Designing a minibinder for a Burkholderia monooxygenase

The target is a Burkholderia protein annotated as an antibiotic biosynthesis monooxygenase, or possibly one domain of it. The site consists mostly of loops toward its C-terminal end, and the binder has 70 residues. Every structure and binding effect here is computed, not measured.

Target sequence: MSVYLSMQRVRFSSPDGYEKFKMVFADVRNHLKEVPGFMHLTWWVHADDPAWFNEVSFWTSFDALRDWHANVYHKHAKEWAVRTGAIMEDIITNFELKNTRLIRVCPCCGTADDSPYPLEREQEVLGQPCGQCGFNFPVTSENTASTALYKDVGV

Starting binder: SPPTPAEVRRAARFLRNVFTKNGIPVEVLPENGEVVIYYEDARLRDLLKRILDYVSSEVPGIRVRLVNRG

At the start, the binder's first helix meets the target's Phe135, Asn136 and Pro138. Its second helix runs from the target's Pro107 and Cys108 across to Thr140 and Ser141. Each step makes replacements in the best binder design so far.

Problem: What happens with glutamate in place of Thr20, in the first helix, and arginine in place of Pro60, in a loop?

Solution: The pair is predicted to be advantageous, and is kept. Neither position holds a steady target contact before or after, so any effect is presumably indirect. Elsewhere, the binder's Phe14 gains contact with the target's Pro138 and Val155.

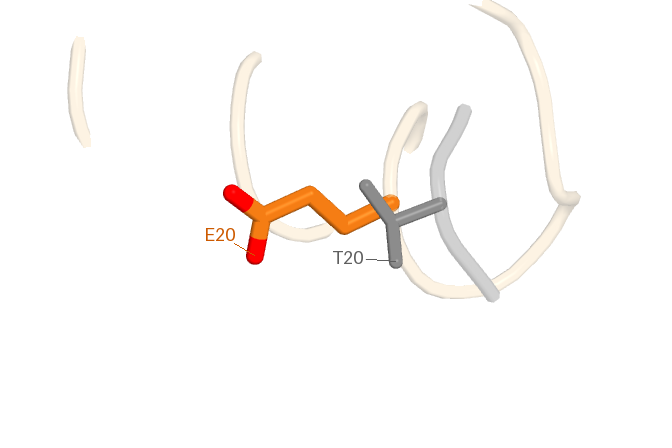
Glutamate in place of Thr20, with no target residue near enough to draw; close-ups show old side chains gray, new ones orange and target residues blue. Each close-up shows one of several predicted models, with close polar atoms joined by dashes; a bond that most other predictions lack is treated as absent in the text.

Problem: How does the design fare with glutamate in place of Arg10 and lysine in place of Arg43, one in each helix?

Solution: Both are predicted to be tolerated, but bring no gain and are dropped. Position 10 loses its hydrogen bond to the target's Tyr150, and the binder's Phe14 leaves Pro138, so those contacts seem dispensable here. Position 43 stays off the interface.

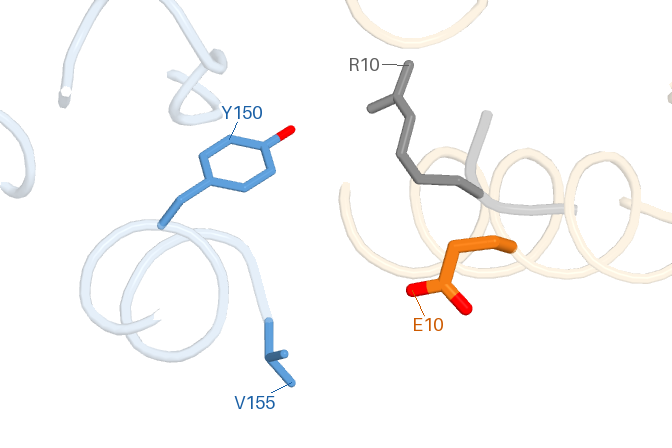
Glutamate in place of Arg10, with the target's Tyr150 and Val155.

Problem: What about tyrosine in place of Phe14 and tryptophan in place of Val18, both in the first helix?

Solution: By the model, this design is more likely to bind, and it becomes the best so far. Phe14 rested against the target's Pro138 and Val155; tyrosine instead hydrogen-bonds to the Val139 backbone and touches Gly154. Val18 reached only Pro138, whereas tryptophan spreads over the target's Asn136 through Val139 and Val153. The added hydroxyl and the broader ring could each be helping.

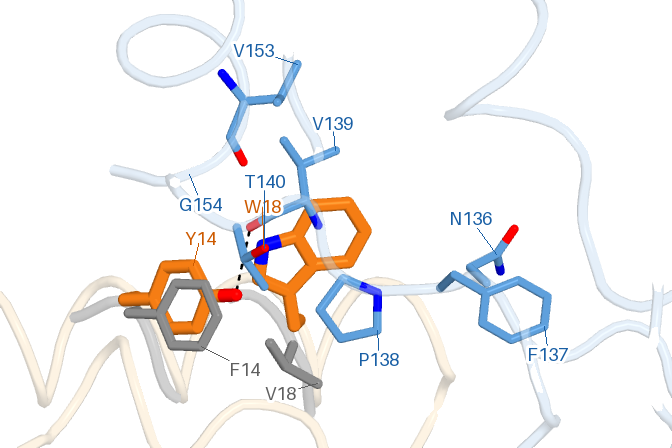
Tyrosine in place of Phe14 and tryptophan in place of Val18, with target residues including Pro138, Val139 and Val153.

Problem: What follows from histidine in place of Arg10 and glycine in place of Glu58?

Solution: They are predicted to be severely damaging, and no reliable complex emerges. Arg10 only grazed the target's Tyr150, but Glu58, in the second helix, lay against Thr140 and hydrogen-bonded to Ser141 and Tyr150. Glycine has no side chain for those bonds and tends to loosen helices, making it the likelier cause.

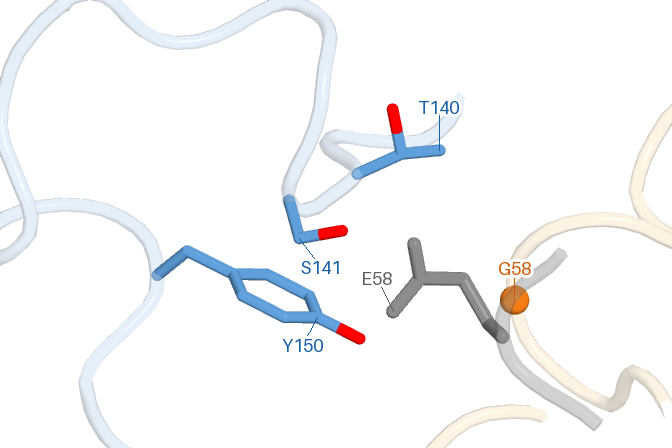
Glycine in place of Glu58, with the target's Thr140, Ser141 and Tyr150.

Problem: And valine in place of Pro30, lysine in place of Arg43 and alanine in place of Gly70?

Solution: The design is about as likely to bind as before, by the model, and is set aside. These strand, helix and loop positions make no lasting target contact in either form.

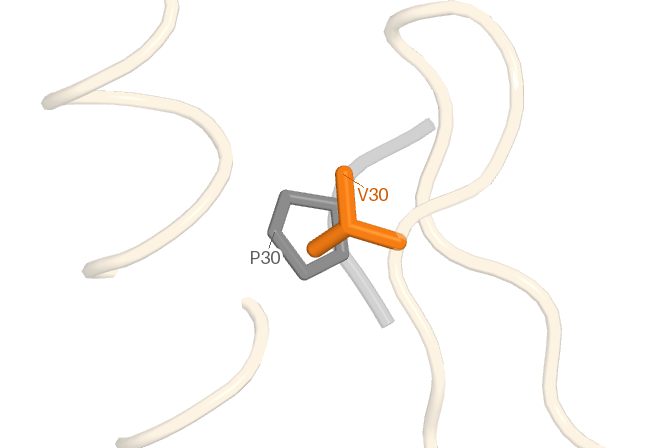
Valine in place of Pro30, with no target residue close enough to show.

Problem: What comes of phenylalanine in place of Tyr14, glutamine in place of Arg50 and asparagine in place of Glu58?

Solution: The model finds binding far less likely and cannot place the binder with confidence. The old side chains hydrogen-bonded to the target's backbone at Val139, Pro107 and Ser141, respectively. Removing a hydroxyl and two charges may disturb all these bonds, so no single cause stands out.

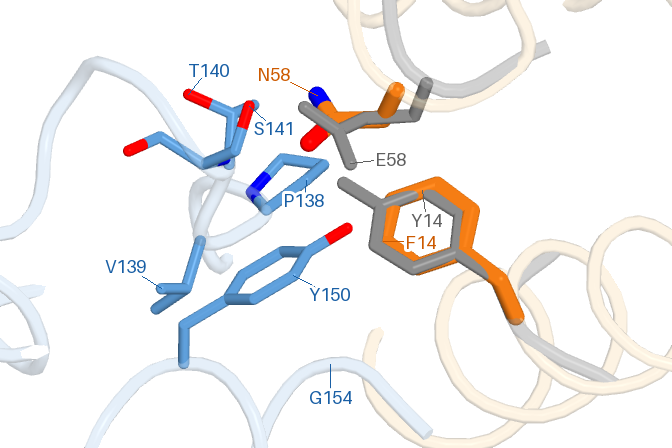
Asparagine in place of Glu58 and phenylalanine in place of Tyr14, laid onto the earlier pose near the target's Val139, Ser141 and Tyr150.

Problem: How does the second helix take isoleucine in place of Leu47, valine in place of Ile51 and isoleucine in place of Val55?

Solution: Heavy damage is predicted, with no dependable placement. Leu47 touched the target's Cys108, Ile51 its Pro107 and Phe135, and Val55 its Pro138. All remain hydrophobic, which suggests that shape matters somewhere along this face.

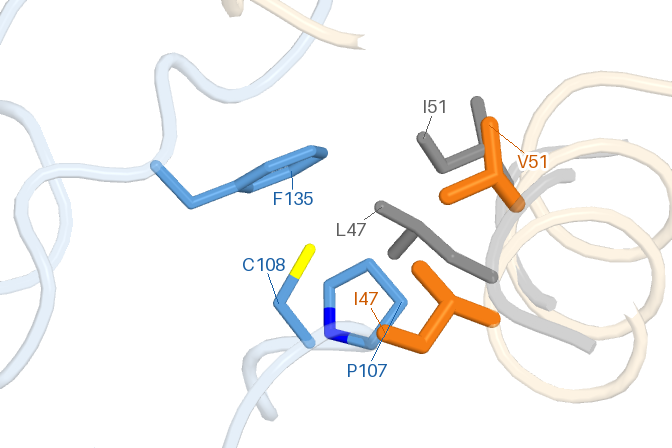
Valine in place of Ile51 and isoleucine in place of Leu47, with the target's Pro107, Cys108 and Phe135.

Problem: What about tyrosine in place of Arg13, leucine in place of Asn22 and tryptophan in place of Glu58?

Solution: This design is much less likely to bind, by the model, and its position is uncertain. Arg13 only brushed the target's Val155. Asn22, however, hydrogen-bonded to both backbone and side chain of the target's Asn136, which leucine cannot do. Tryptophan also removes the carboxylate facing Ser141 and Tyr150.

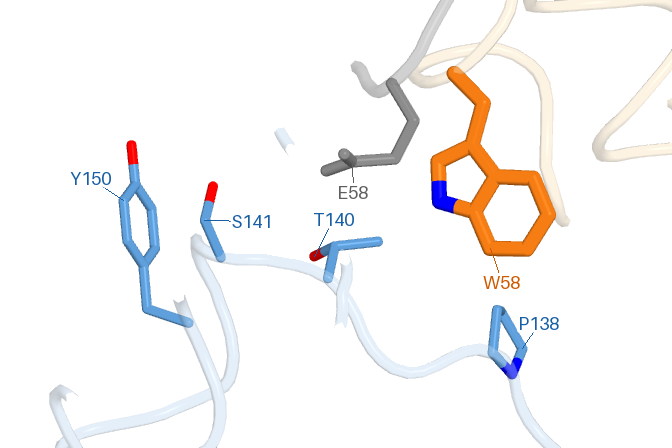
Tryptophan in place of Glu58, with the target's Pro138, Thr140, Ser141 and Tyr150.

Problem: What happens with valine in place of Leu47 and methionine in place of Arg50?

Solution: The pair is predicted to be tolerated, without improvement, and is not kept. Valine loses touch with the target's Cys108. Methionine gives up the bond to the Pro107 backbone but covers Pro107, Cys108 and Phe135, perhaps offsetting this and some lost contacts elsewhere.

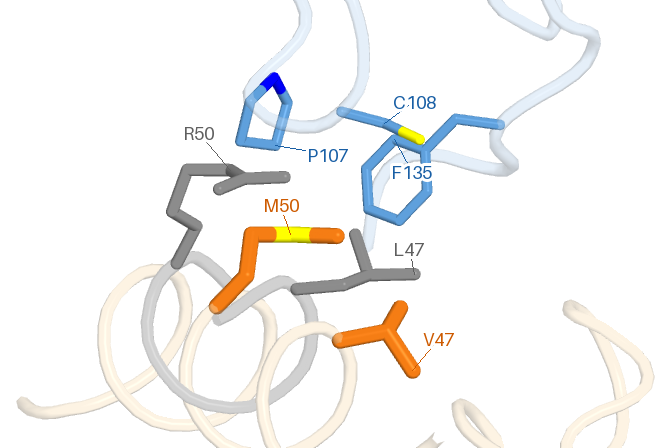
Methionine in place of Arg50 and valine in place of Leu47, with the target's Pro107, Cys108 and Phe135.

Problem: And asparagine in place of Arg10 with serine in place of Asn22?

Solution: The predicted damage is large, leaving no trustworthy arrangement. Arg10 was marginal, so suspicion falls on position 22. Serine is polar, but probably too short to reproduce asparagine's bonds to the target's Asn136 and its contact with Phe135.

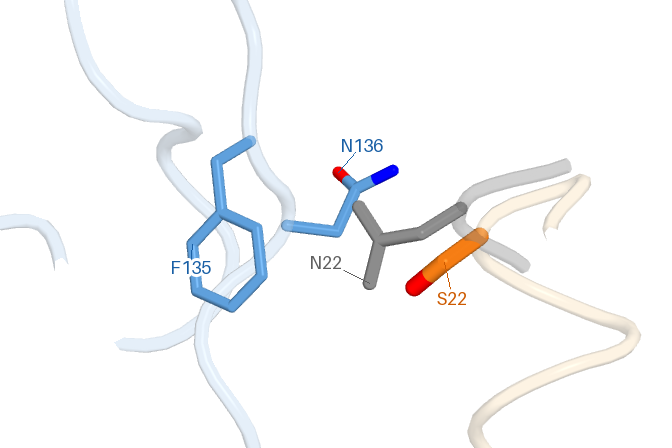
Serine in place of Asn22, with the target's Phe135 and Asn136.

Problem: How does the design fare with phenylalanine in place of Tyr14, tyrosine in place of Leu47 and aspartate in place of Glu58?

Solution: Binding becomes far less likely, by the model, and no placement is convincing. Phenylalanine lacks the hydroxyl for the target's Val139, tyrosine adds bulk beside Cys108, and aspartate shortens the acid facing Ser141. This step cannot separate their effects.

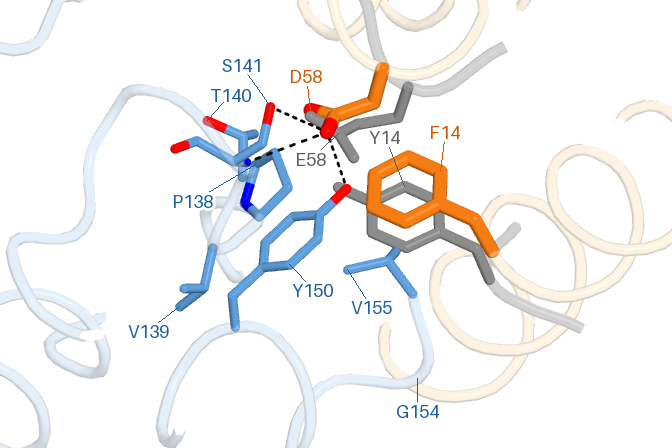
Aspartate in place of Glu58 and phenylalanine in place of Tyr14, with target residues including Val139, Ser141 and Tyr150.

Problem: What follows from histidine in place of Asn17, isoleucine in place of Leu47 and tryptophan in place of Arg50?

Solution: The set is predicted to be tolerated, and the best design so far stands. Position 17, in the first helix, loses its bond to the target's Val153 backbone, as position 50 does to Pro107. In possible compensation, isoleucine reaches beyond Cys108 to Pro107 and Phe135, while tryptophan lies against Pro107, Phe135 and Phe137.

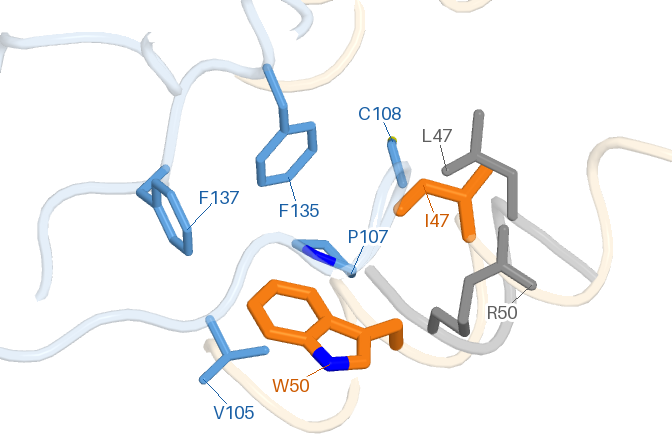
Tryptophan in place of Arg50 and isoleucine in place of Leu47, with target residues including Pro107, Phe135 and Phe137.

Problem: What about arginine in place of Lys21 and alanine in place of Asn22?

Solution: These are predicted to be very damaging, and the complex cannot be modelled reliably. Both old residues held the target's Asn136. Lys21 bonded through its backbone, which arginine retains, so losing the amide of Asn22 is the more plausible cause.

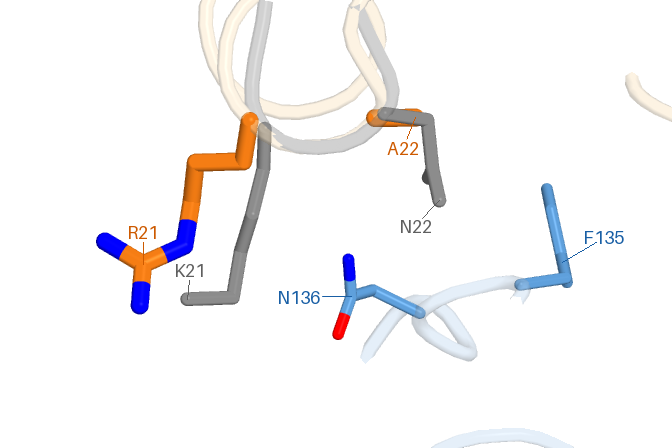
Alanine in place of Asn22 and arginine in place of Lys21, laid onto the earlier pose beside the target's Phe135 and Asn136.

Problem: What comes of serine in place of Asn22, phenylalanine in place of Arg50 and arginine in place of Ile51?

Solution: By the model, the design is far less likely to bind. It moves to another surface, where phenylalanine meets target residues including Tyr73 and Trp80, arginine forms a salt bridge with the target's Asp27, and serine finds no steady partner. Weakening the hold on Asn136 and putting a charge against Pro107 and Phe135 may explain the departure.

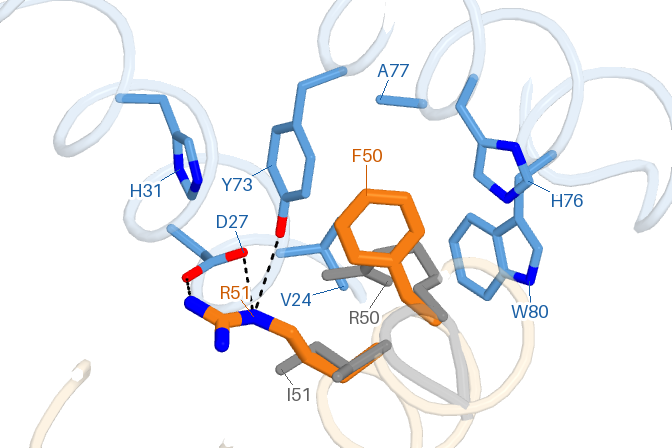
Phenylalanine in place of Arg50 and arginine in place of Ile51, with the old binder laid onto the new pose near the target's Asp27, Tyr73 and Trp80.

Problem: And valine in place of Pro30, phenylalanine in place of Tyr54 and aspartate in place of Glu58?

Solution: This combination is predicted to be advantageous, and is carried forward. Phenylalanine, in the second helix, keeps tyrosine's contacts with the target's Pro107, Phe137 and Pro138 and adds Arg104 and Thr140. Aspartate preserves the bonds to Ser141 and Tyr150, and the binder's Val55 now reaches Thr140. The smaller side chains may let the helix sit closer, though the credit cannot be divided; position 30 remains off the interface.

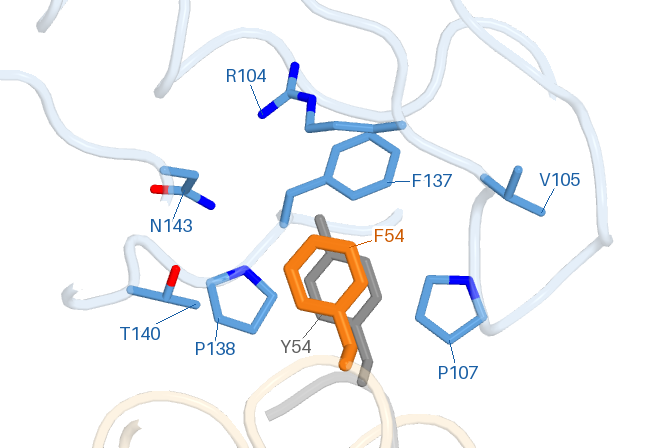
Phenylalanine in place of Tyr54, with target residues including Arg104, Pro107, Phe137 and Pro138.

Problem: What happens with lysine in place of Arg10, phenylalanine in place of Tyr14 and glycine in place of Lys21?

Solution: The prediction is severe damage. Lysine loses the bond to the target's Tyr150, and phenylalanine merely skims Val139, where tyrosine hydrogen-bonded. Glycine keeps the backbone bond to Asn136 but not the side-chain contact, and the neighbouring Asn22 loses its bond to that target side chain. Every design that removes the Tyr14 hydroxyl fares badly, though always alongside other replacements.

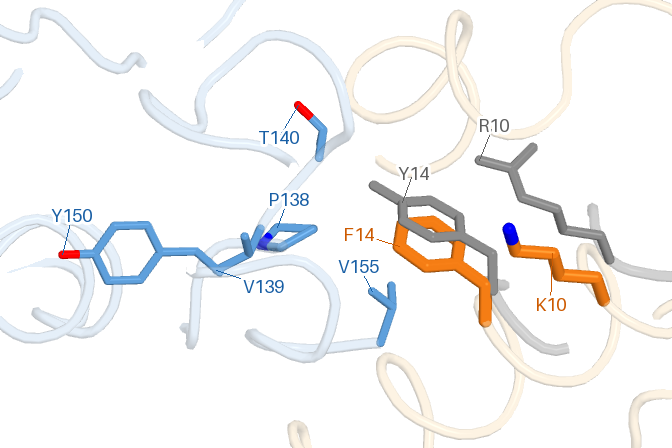
Phenylalanine in place of Tyr14 and lysine in place of Arg10, with target residues including Val139, Tyr150 and Val155.

The best design overall carries Tyr14, Trp18, Glu20, Val30, Phe54, Asp58 and Arg60. By the model, it is far more likely to bind than the start, with a confidently predicted interface.

Final binder: SPPTPAEVRRAARYLRNWFEKNGIPVEVLVENGEVVIYYEDARLRDLLKRILDFVSSDVRGIRVRLVNRG

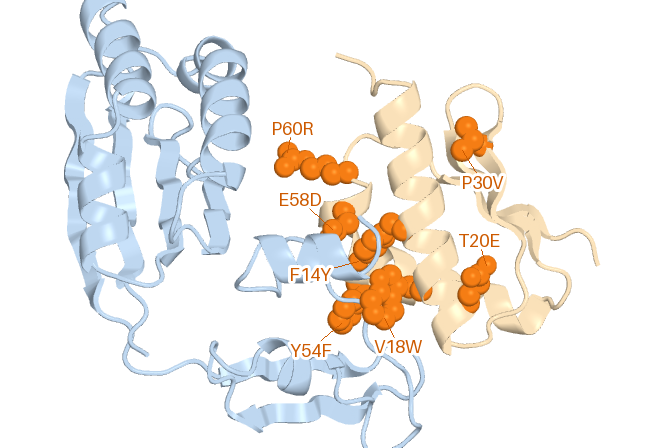
The final complex, with the target pale blue, the binder pale orange and side chains that differ from the start as orange spheres.

So what does this target want? The predictions favor a hydrophobic centre, with the binder's Trp18, Ile51, Phe54 and Val55 covering the target's Pro107 and its loop around Phe137 and Pro138. Around that centre they favor well-placed hydrogen bonds: binder Tyr14 to the Val139 backbone, Asn22 to Asn136, and an acid at position 58 to Ser141 and Tyr150. Binder positions 47 and 50 accept some hydrophobic alternatives. The predictions argue against replacing Asn22, removing the Tyr14 hydroxyl or the acid at 58, and shrinking or charging Ile51, although each warning rests on combined replacements.